# Mutating a helical minibinder against a Nitrospira PilZ domain protein

The target is a PilZ domain-containing protein from Nitrospira: MRPARVLFTAERGILDPMERRQHRRVPAQVKSLLRANAHEVEGETVDLSLGGARIESDLVVQPGKYIIVKLIVPDLQEPILIEQAQVQWIHDQTFGVRFLEIRQQQLDELEQLIDECIALDEAGES

The starting design is an 87-residue minibinder: NEEEERRIRRIIRLFRRKLASLLRRIRELRREEGEEARREERRTKREFRFGALEFLRFIRRVAREGQIEEARAALSILNSLPREAAQ

Computed backbone of the complex, before any changes:
């Protein structure tokens, strides 16, 4: 049994060397659910990293806005939950977010997803 | 068991057919001119990338469930699909 949740961003508070290494972005078209306040809107990622995403959506947001992001991953029983993300920029119906709060179990799932997307992308280069 | 292996192989064939069909459509769209063809080509490439992710995650589940030979065979199929057409 997994005993306790681990809150990385909230408990650490300091720039994490792992965060710098996690900025590799990979093309990834993953369906998402985006929540700002009371409204949840569908979206789709354009790319992903451990530290952020580009998301295409009709959600009306502003830079600096905090949102909740759920990534709906194939063959995964529960969505990957990013408990807090912050909008960095907006261009047309695409916006970039920085992931601020994610639990360890969710971060592990995100890392696996990104590794899979990298592997698929690199297989195409051969 | 043998029935479980047969079910897995059937699912693998379905994935292969789906991905191959998407690749054919992408190639057809590349020969077409016009902005509508480019838009449809981009959409179909997204479908292919998503389908490839679905297949890879299915393969990993099969391996976790102990069907290693089937998982290796499926992975070989996935790796053999030309992704340069989907880029």
């Amino acid at each position: 049994m997994r005993p306790a949740r681990v809150l990385f961003t909230a408990e650490r508070g300091i720039l994490d060397p792992m965060e710098r290494r996690q900025h590799r972005r990979v093309p990834a078209q993953v369906k998402s659910l985006l929540r700002a306040n009371a409204h949840e809107v569908e979206g789709e990622t354009v790319d992903l990293s451990l530290g952020g995403a580009r998301i295409e959506s009709d959600l009306v947001v502003q830079p600096g806005k905090y949102i909740i992001v759920k990534l709906i991953v194939p063959d995964l029983q529960e969505p990957i939950l990013i408990e807090q993300a912050q909008v960095q920029w907006i261009h047309d119906q695409t916006f970039g977010v920085r992931f601020l709060e994610i639990r360890q179990q969710q971060l592990d799932e995100l890392e696996q997803l990104i590794d899979e997307c990298i592997a698929l992308d690199e297989a195409g280069e051969s | 068991n043998e029935e479980e292996e047969r079910r897995i192989r059937r699912i693998i064939r379905l994935f292969r057919r789906k991905l191959a069909s998407l690749l054919r459509r992408i190639r057809e769209l590349r020969r077409e001119e016009g902005e509508e063809a480019r838009r449809e080509e981009r959409r179909t490439k997204r479908e292919f990338r998503f389908g490839a992710l679905e297949f890879l995650r299915f393969i990993r589940r099969v391996a976790r469930e102990g069907q290693i030979e089937e998982a290796r065979a499926a992975l070989s199929i996935l790796n053999s699909l030309p992704r340069e057409a989907a880029q």

The site combines a target helix, which presents L113, E116 and L120, with a loop bearing V73, P74 and D75 and a flank around Q29 and E56. The binder's second helix supplies most of the starting contacts, with nonpolar side chains against target P74, L113 and L120 and arginines paired with nearby acidic residues. Its third helix meets target L120 and G124.

All structures and effects on binding here are computational predictions, not measurements. Each candidate is made from, and compared with, the working design, the best one so far. Mutations always refer to the binder.

## R49F

If the binder is mutated by R49F, it is predicted to bind much less strongly. R49, in the second helix, only grazes target P27 and Q29, yet with phenylalanine there the complex cannot be modelled reliably. Such light contacts do not explain the loss, and the starting design stays.

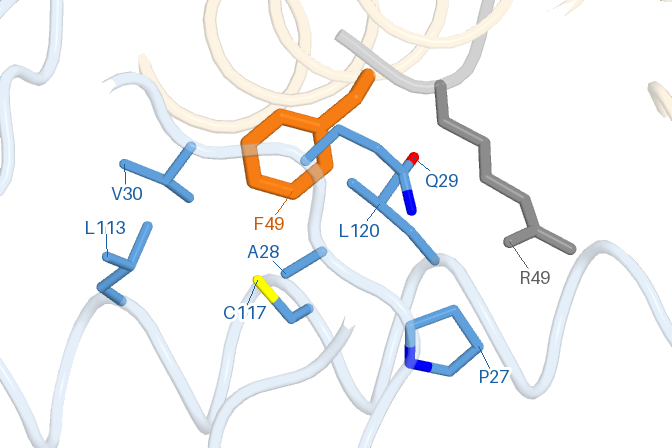
R49F near target P27, Q29 and C117, with the old side chain gray, the new one orange and target residues blue. In every panel, a dashed line is a polar contact in that particular model; some don't hold up in repeat predictions, and the text doesn't count them.

## N79F

With N79F installed, the binder is predicted to be superior. In the third helix, N79 scarcely reaches target A123, whereas F79 lies against A119, L120 and A123. The ring probably covers a nonpolar patch that a small amide leaves exposed. Binder R49 also settles against target P27, while R57 loses its hydrogen bond to the target P74 backbone and R60 its close packing with target E116. N79F enters the working design.

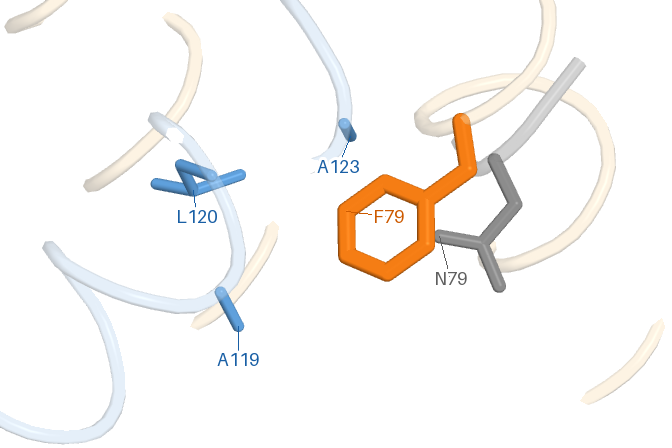
N79F beside target A119, L120 and A123.

## R42K + R49Q + P82V + R83K

For R42K + R49Q + P82V + R83K, the computed verdict is a gain. In the second helix, K42 brushes target E56 where R42 had no steady contact, and Q49 trades packing with target P27 and Q29 for a hydrogen bond to Q29. In the third, V82 meets target L120 and A123 in place of proline's A123 and G124, and K83 reaches target S126 where R83 had no stable partner.

Binder L53 and R60 also gain packing with target E116, and A86 with G124, while binder R46, R57 and R61 lose packing with target Q29, P74 and D75, respectively. Valine may improve both helical geometry and nonpolar coverage, but no mutation is isolated. All four are carried forward.

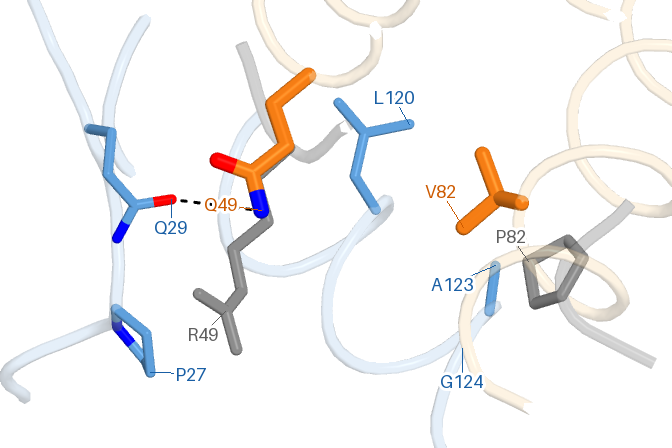
P82V and R49Q with target P27, Q29, L120, A123 and G124.

## Q49F + A85Q

Mutated by Q49F + A85Q, the binder is expected to bind more strongly. The hydrogen bond from Q49 to target Q29 gives way to a ring nestled against target A28, Q29 and C117. Position 85, in the third helix, has no steady contact in either form, so F49 is the likelier contributor, although it is not tested alone here. Phenylalanine at 49 fared badly in the starting design, which suggests that its value depends on the accompanying mutations. Both changes join the working design.

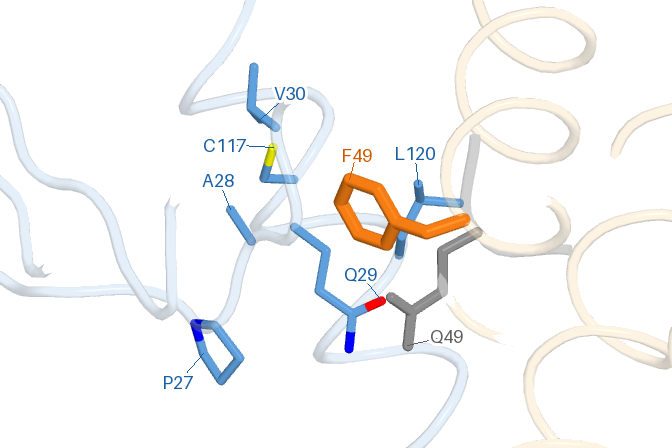
Q49F near target A28, Q29 and C117.

## N1S + R17E + K42E + R46K

With N1S + R17E + K42E + R46K in place, the binder is predicted to be about equivalent. Position 1, at the terminus, and position 17, in the first helix, make no lasting target contact before or after. K46 preserves the packing and salt bridge that R46 now has with target E44. E42 loses the salt bridge that K42 forms with target E56 in the working design, so that pair appears dispensable. None of these mutations is kept.

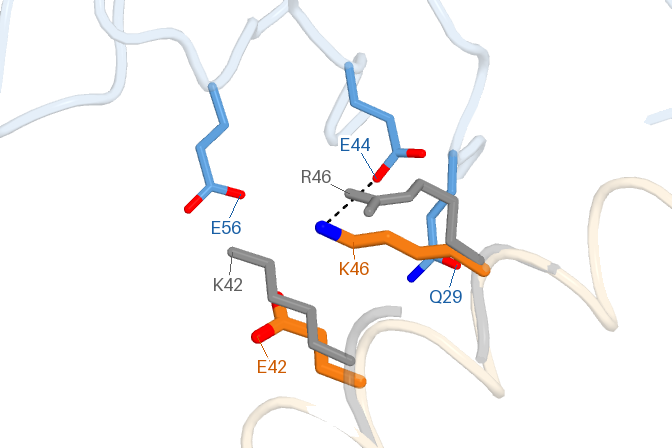
R46K and K42E with target Q29, E44 and E56.

## L53K + L56Y

The computed verdict on L53K + L56Y is a large loss. Both leucines belong to the second helix: L53 sits among target P74, L113, E116 and L120, and L56 rests against E116 and L120. The candidate has no dependable binding mode. Burying a charge at 53 or crowding position 56 with a ring could each be responsible, and both leucines stay.

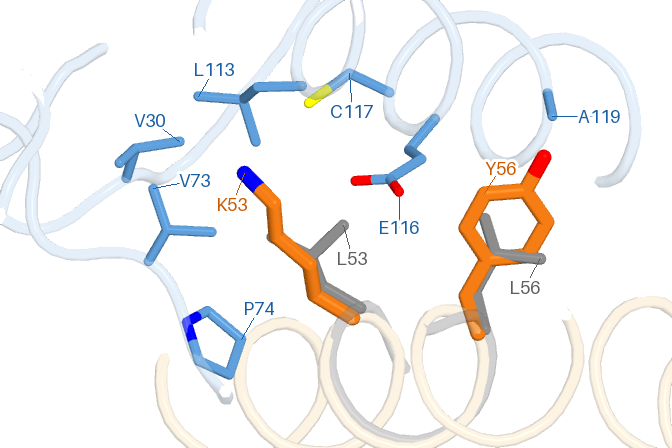
L53K and L56Y laid onto the working design's pose, near target P74, L113 and E116.

## E69G

If E69G is introduced, the binder is predicted to bind about as strongly as before. This third-helix position has no steady target contact as glutamate or glycine, consistent with the neutral result. The working design retains E69.

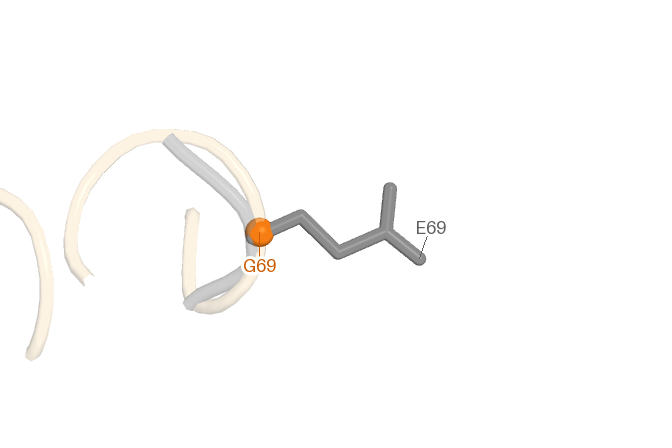
E69G, with no target residue close enough to be drawn.

## F49Y + L56I

Carrying F49Y + L56I, the binder is expected to be far inferior. Tyrosine adds a hydroxyl to the ring that meets target A28, Q29 and C117, while isoleucine reshapes the side chain facing target E116 and L120. Although both changes are conservative, no credible pose emerges. This candidate cannot separate their effects and is set aside.

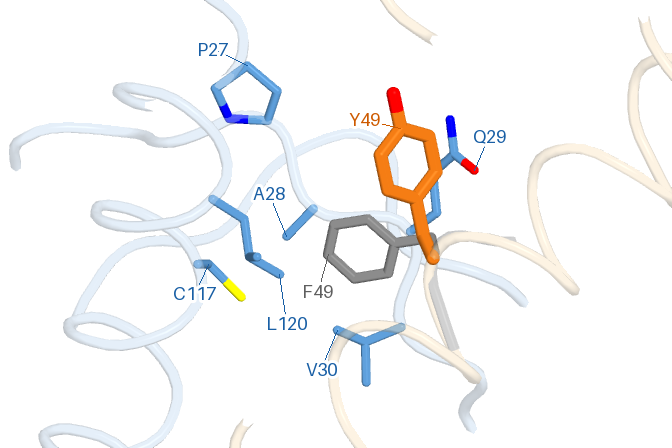
F49Y laid onto the working design's pose, near target A28, Q29 and C117.

## K45G + F49S + L53F + L78K

K45G + F49S + L53F + L78K registers as a large predicted loss, with the binder's placement left uncertain. K45, in the second helix, only skims target Q29, but glycine can weaken a helix. Serine removes the ring beside target C117, phenylalanine enlarges the central residue 53, and lysine puts a charge where third-helix L78 touches target L120. Any of these could contribute, and none is retained.

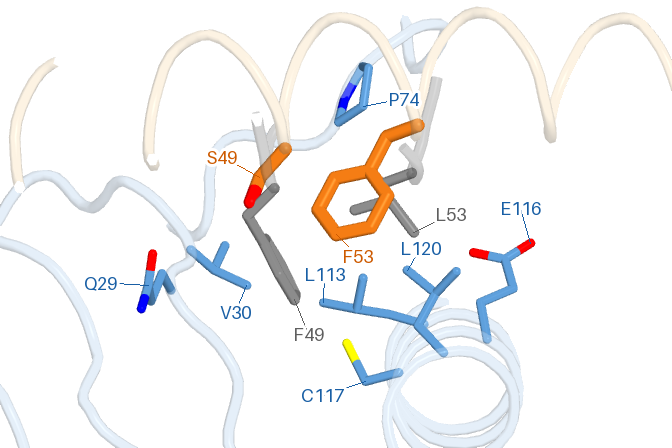
L53F and F49S laid onto the working design's pose, near target Q29, P74, L113 and C117.

## K45P + F79L

If mutated by K45P + F79L, the binder is predicted to bind much more weakly, and no reliable complex is obtained. Proline may distort the second helix near target Q29, while leucine offers less surface than F79 to target A119 and A123. The two explanations cannot be distinguished, and the working design stands.

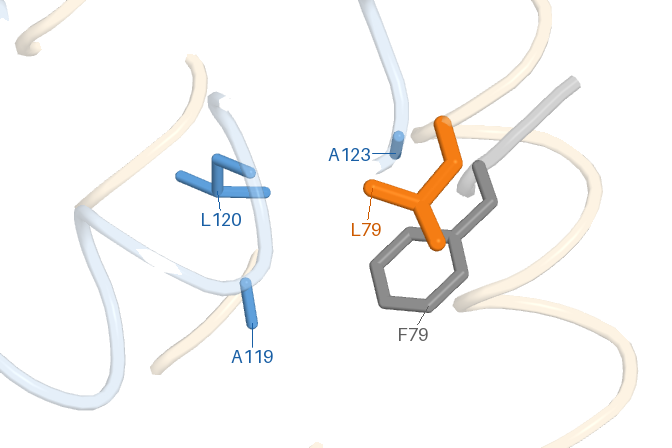
F79L laid onto the working design's pose, beside target A119, L120 and A123.

## E54T + R61Y

With E54T + R61Y installed, the binder is modelled as far inferior and lacks a well-defined pose. Both second-helix positions face the target loop, where E54 leans on P74 and R61 forms a salt bridge with D75. Threonine is shorter than glutamate and tyrosine cannot supply the positive charge, so either may loosen the hold on this loop. Neither is kept.

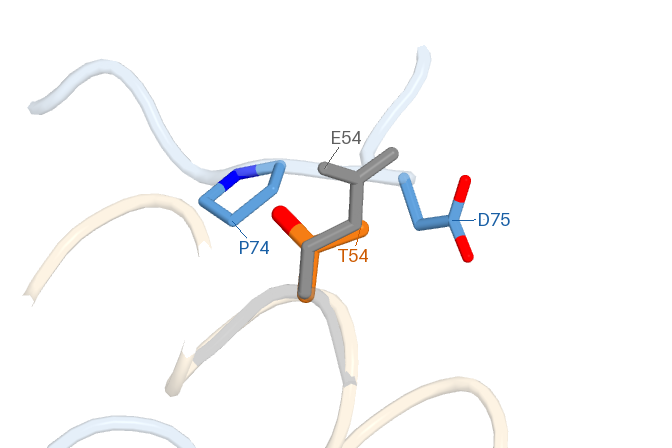
E54T laid onto the working design's pose, beside target P74 and D75.

## L56I

The computed verdict on L56I alone is a large loss. The binder shifts position, and I56 keeps no steady contact where leucine met target E116 and L120. Isoleucine is similarly hydrophobic but branches nearer the backbone, so shape probably matters here. This mutation could by itself account for the result of F49Y + L56I, leaving the effect of tyrosine unresolved. L56 stays.

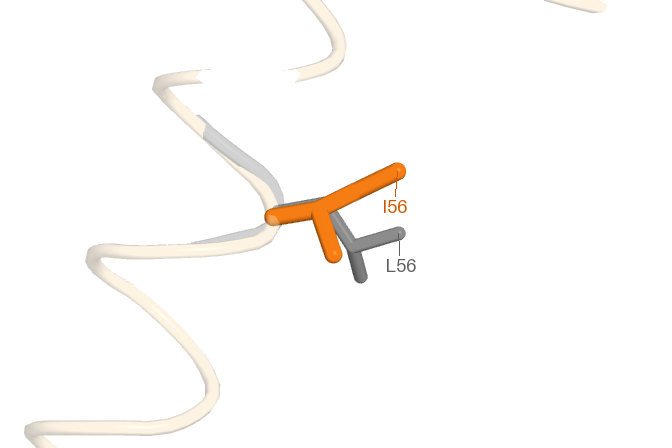
L56I with the old binder laid onto the new pose and no target residue close enough to be drawn.

## L53Y + L56D + V82A + Q87L

Mutated by L53Y + L56D + V82A + Q87L, the binder is expected to bind far less strongly, with no trustworthy pose. Tyrosine brings bulk to the space beside target P74 and L113, aspartate places a negative charge near target E116, and alanine trims the side chain that covers target L120 and A123. Terminal Q87 had no stable contact to lose. The leucine replacements are plausible but unproven causes, and the candidate is dropped.

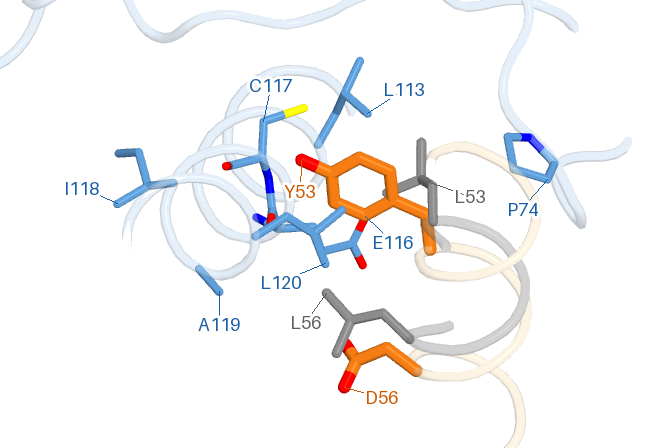
L53Y and L56D laid onto the working design's pose, near target P74, L113, E116 and L120.

## E54D

With E54D in place, the binder is predicted to be much inferior. D54 still touches target P74, as E54 did, but the pose moves and binder R60 loses its packing with target Q112. Aspartate preserves the charge, so its shorter reach or lower helix propensity may be the cause; the contacts alone do not settle this. E54 is retained.

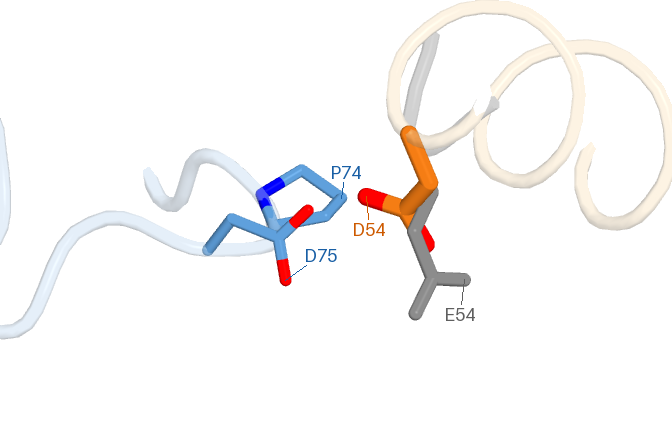
E54D beside target P74 and D75.

## L53F

L53F on its own is computed to be a large loss. Leucine's contacts with target P74, L113, E116 and L120 give way to an uncertain pose. Phenylalanine is also nonpolar, which suggests that its larger, flat ring does not fit. The working design keeps leucine.

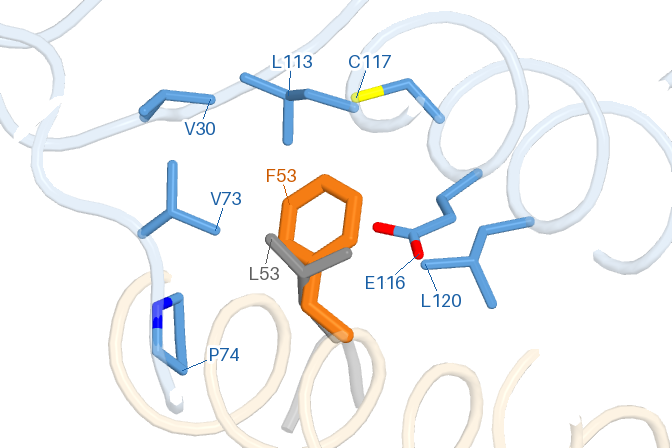
L53F among target P74, L113, E116 and L120.

## L53Q

If the mutation is L53Q, the binder is predicted to bind much less strongly and cannot be placed with confidence. Glutamine is close to leucine in size, but its amide probably lacks hydrogen-bond partners between target P74, L113 and L120. Together with L53F, this suggests that both shape and hydrophobicity matter. L53 again stays.

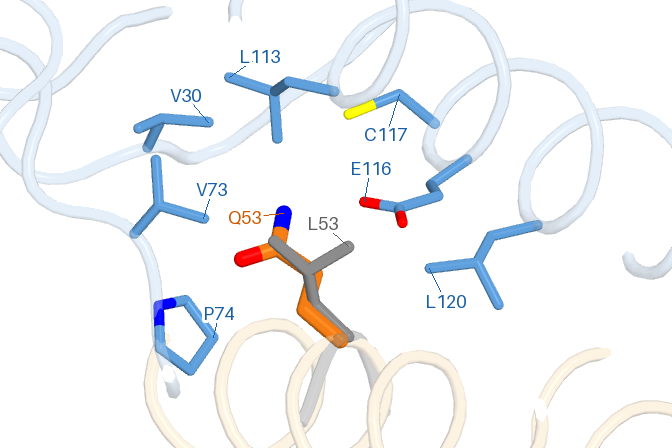
L53Q laid onto the working design's pose, among target P74, L113, E116 and L120.

## L53I + K83I

With L53I + K83I installed, the binder is expected to be far inferior, without a convincing pose. K83 only lightly touches target A123 and G124 in the working design, so altered branching at the central position 53 is the likelier cause, though it is not isolated. Neither mutation is adopted.

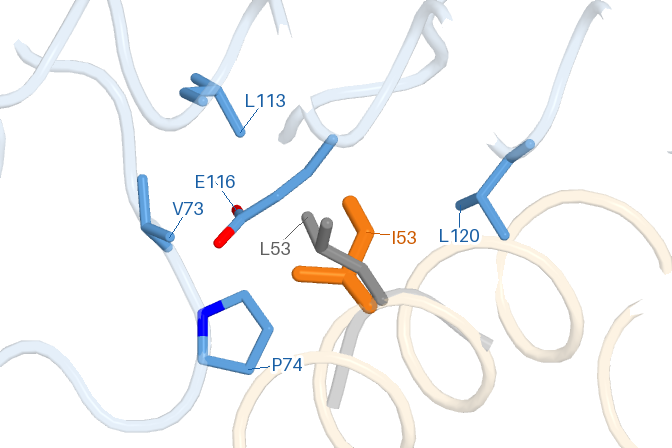
L53I laid onto the working design's pose, near target P74, L113 and L120.

## The resulting design and what the target favors

The best design overall is the Q49F + A85Q candidate: NEEEERRIRRIIRLFRRKLASLLRRIRELRREEGEEARREEKRTKREFFFGALEFLRFIRRVAREGQIEEARAALSILFSLVKEQAQ

It differs from the start by R42K + R49F + N79F + P82V + R83K + A85Q. Its interface is modelled with confidence, and its predicted binding is far better than that of the starting design.

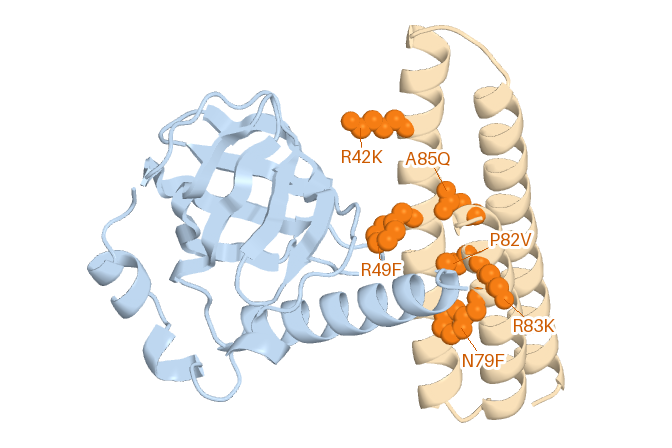
The final complex, with the target pale blue, the binder pale orange and side chains that differ from the start as orange spheres.

The predictions favor a closely fitted nonpolar core, with leucine at binder 53 against target P74, L113 and L120, and leucine at 56 against target E116 and L120. Binder F50 and E54 meet target P74, and glutamate is preferred to aspartate at 54. Along the target helix, phenylalanine at binder 79 covers A119 and A123, supported by L78 and V82 at target L120. Phenylalanine at 49, against target A28, Q29 and C117, is favored only in the context of the other retained mutations.

Positive side chains border this core: binder R57 and R60 pair with target E116, R61 with D75, and arginine or lysine at 46 with E44, although none is tested alone. Binder positions 1, 17, 42 and 69 appear tolerant. The predictions argue against polar or bulkier residues at 53, isoleucine at 56 and aspartate at 54, and, less directly, against proline or glycine at 45 within the second helix.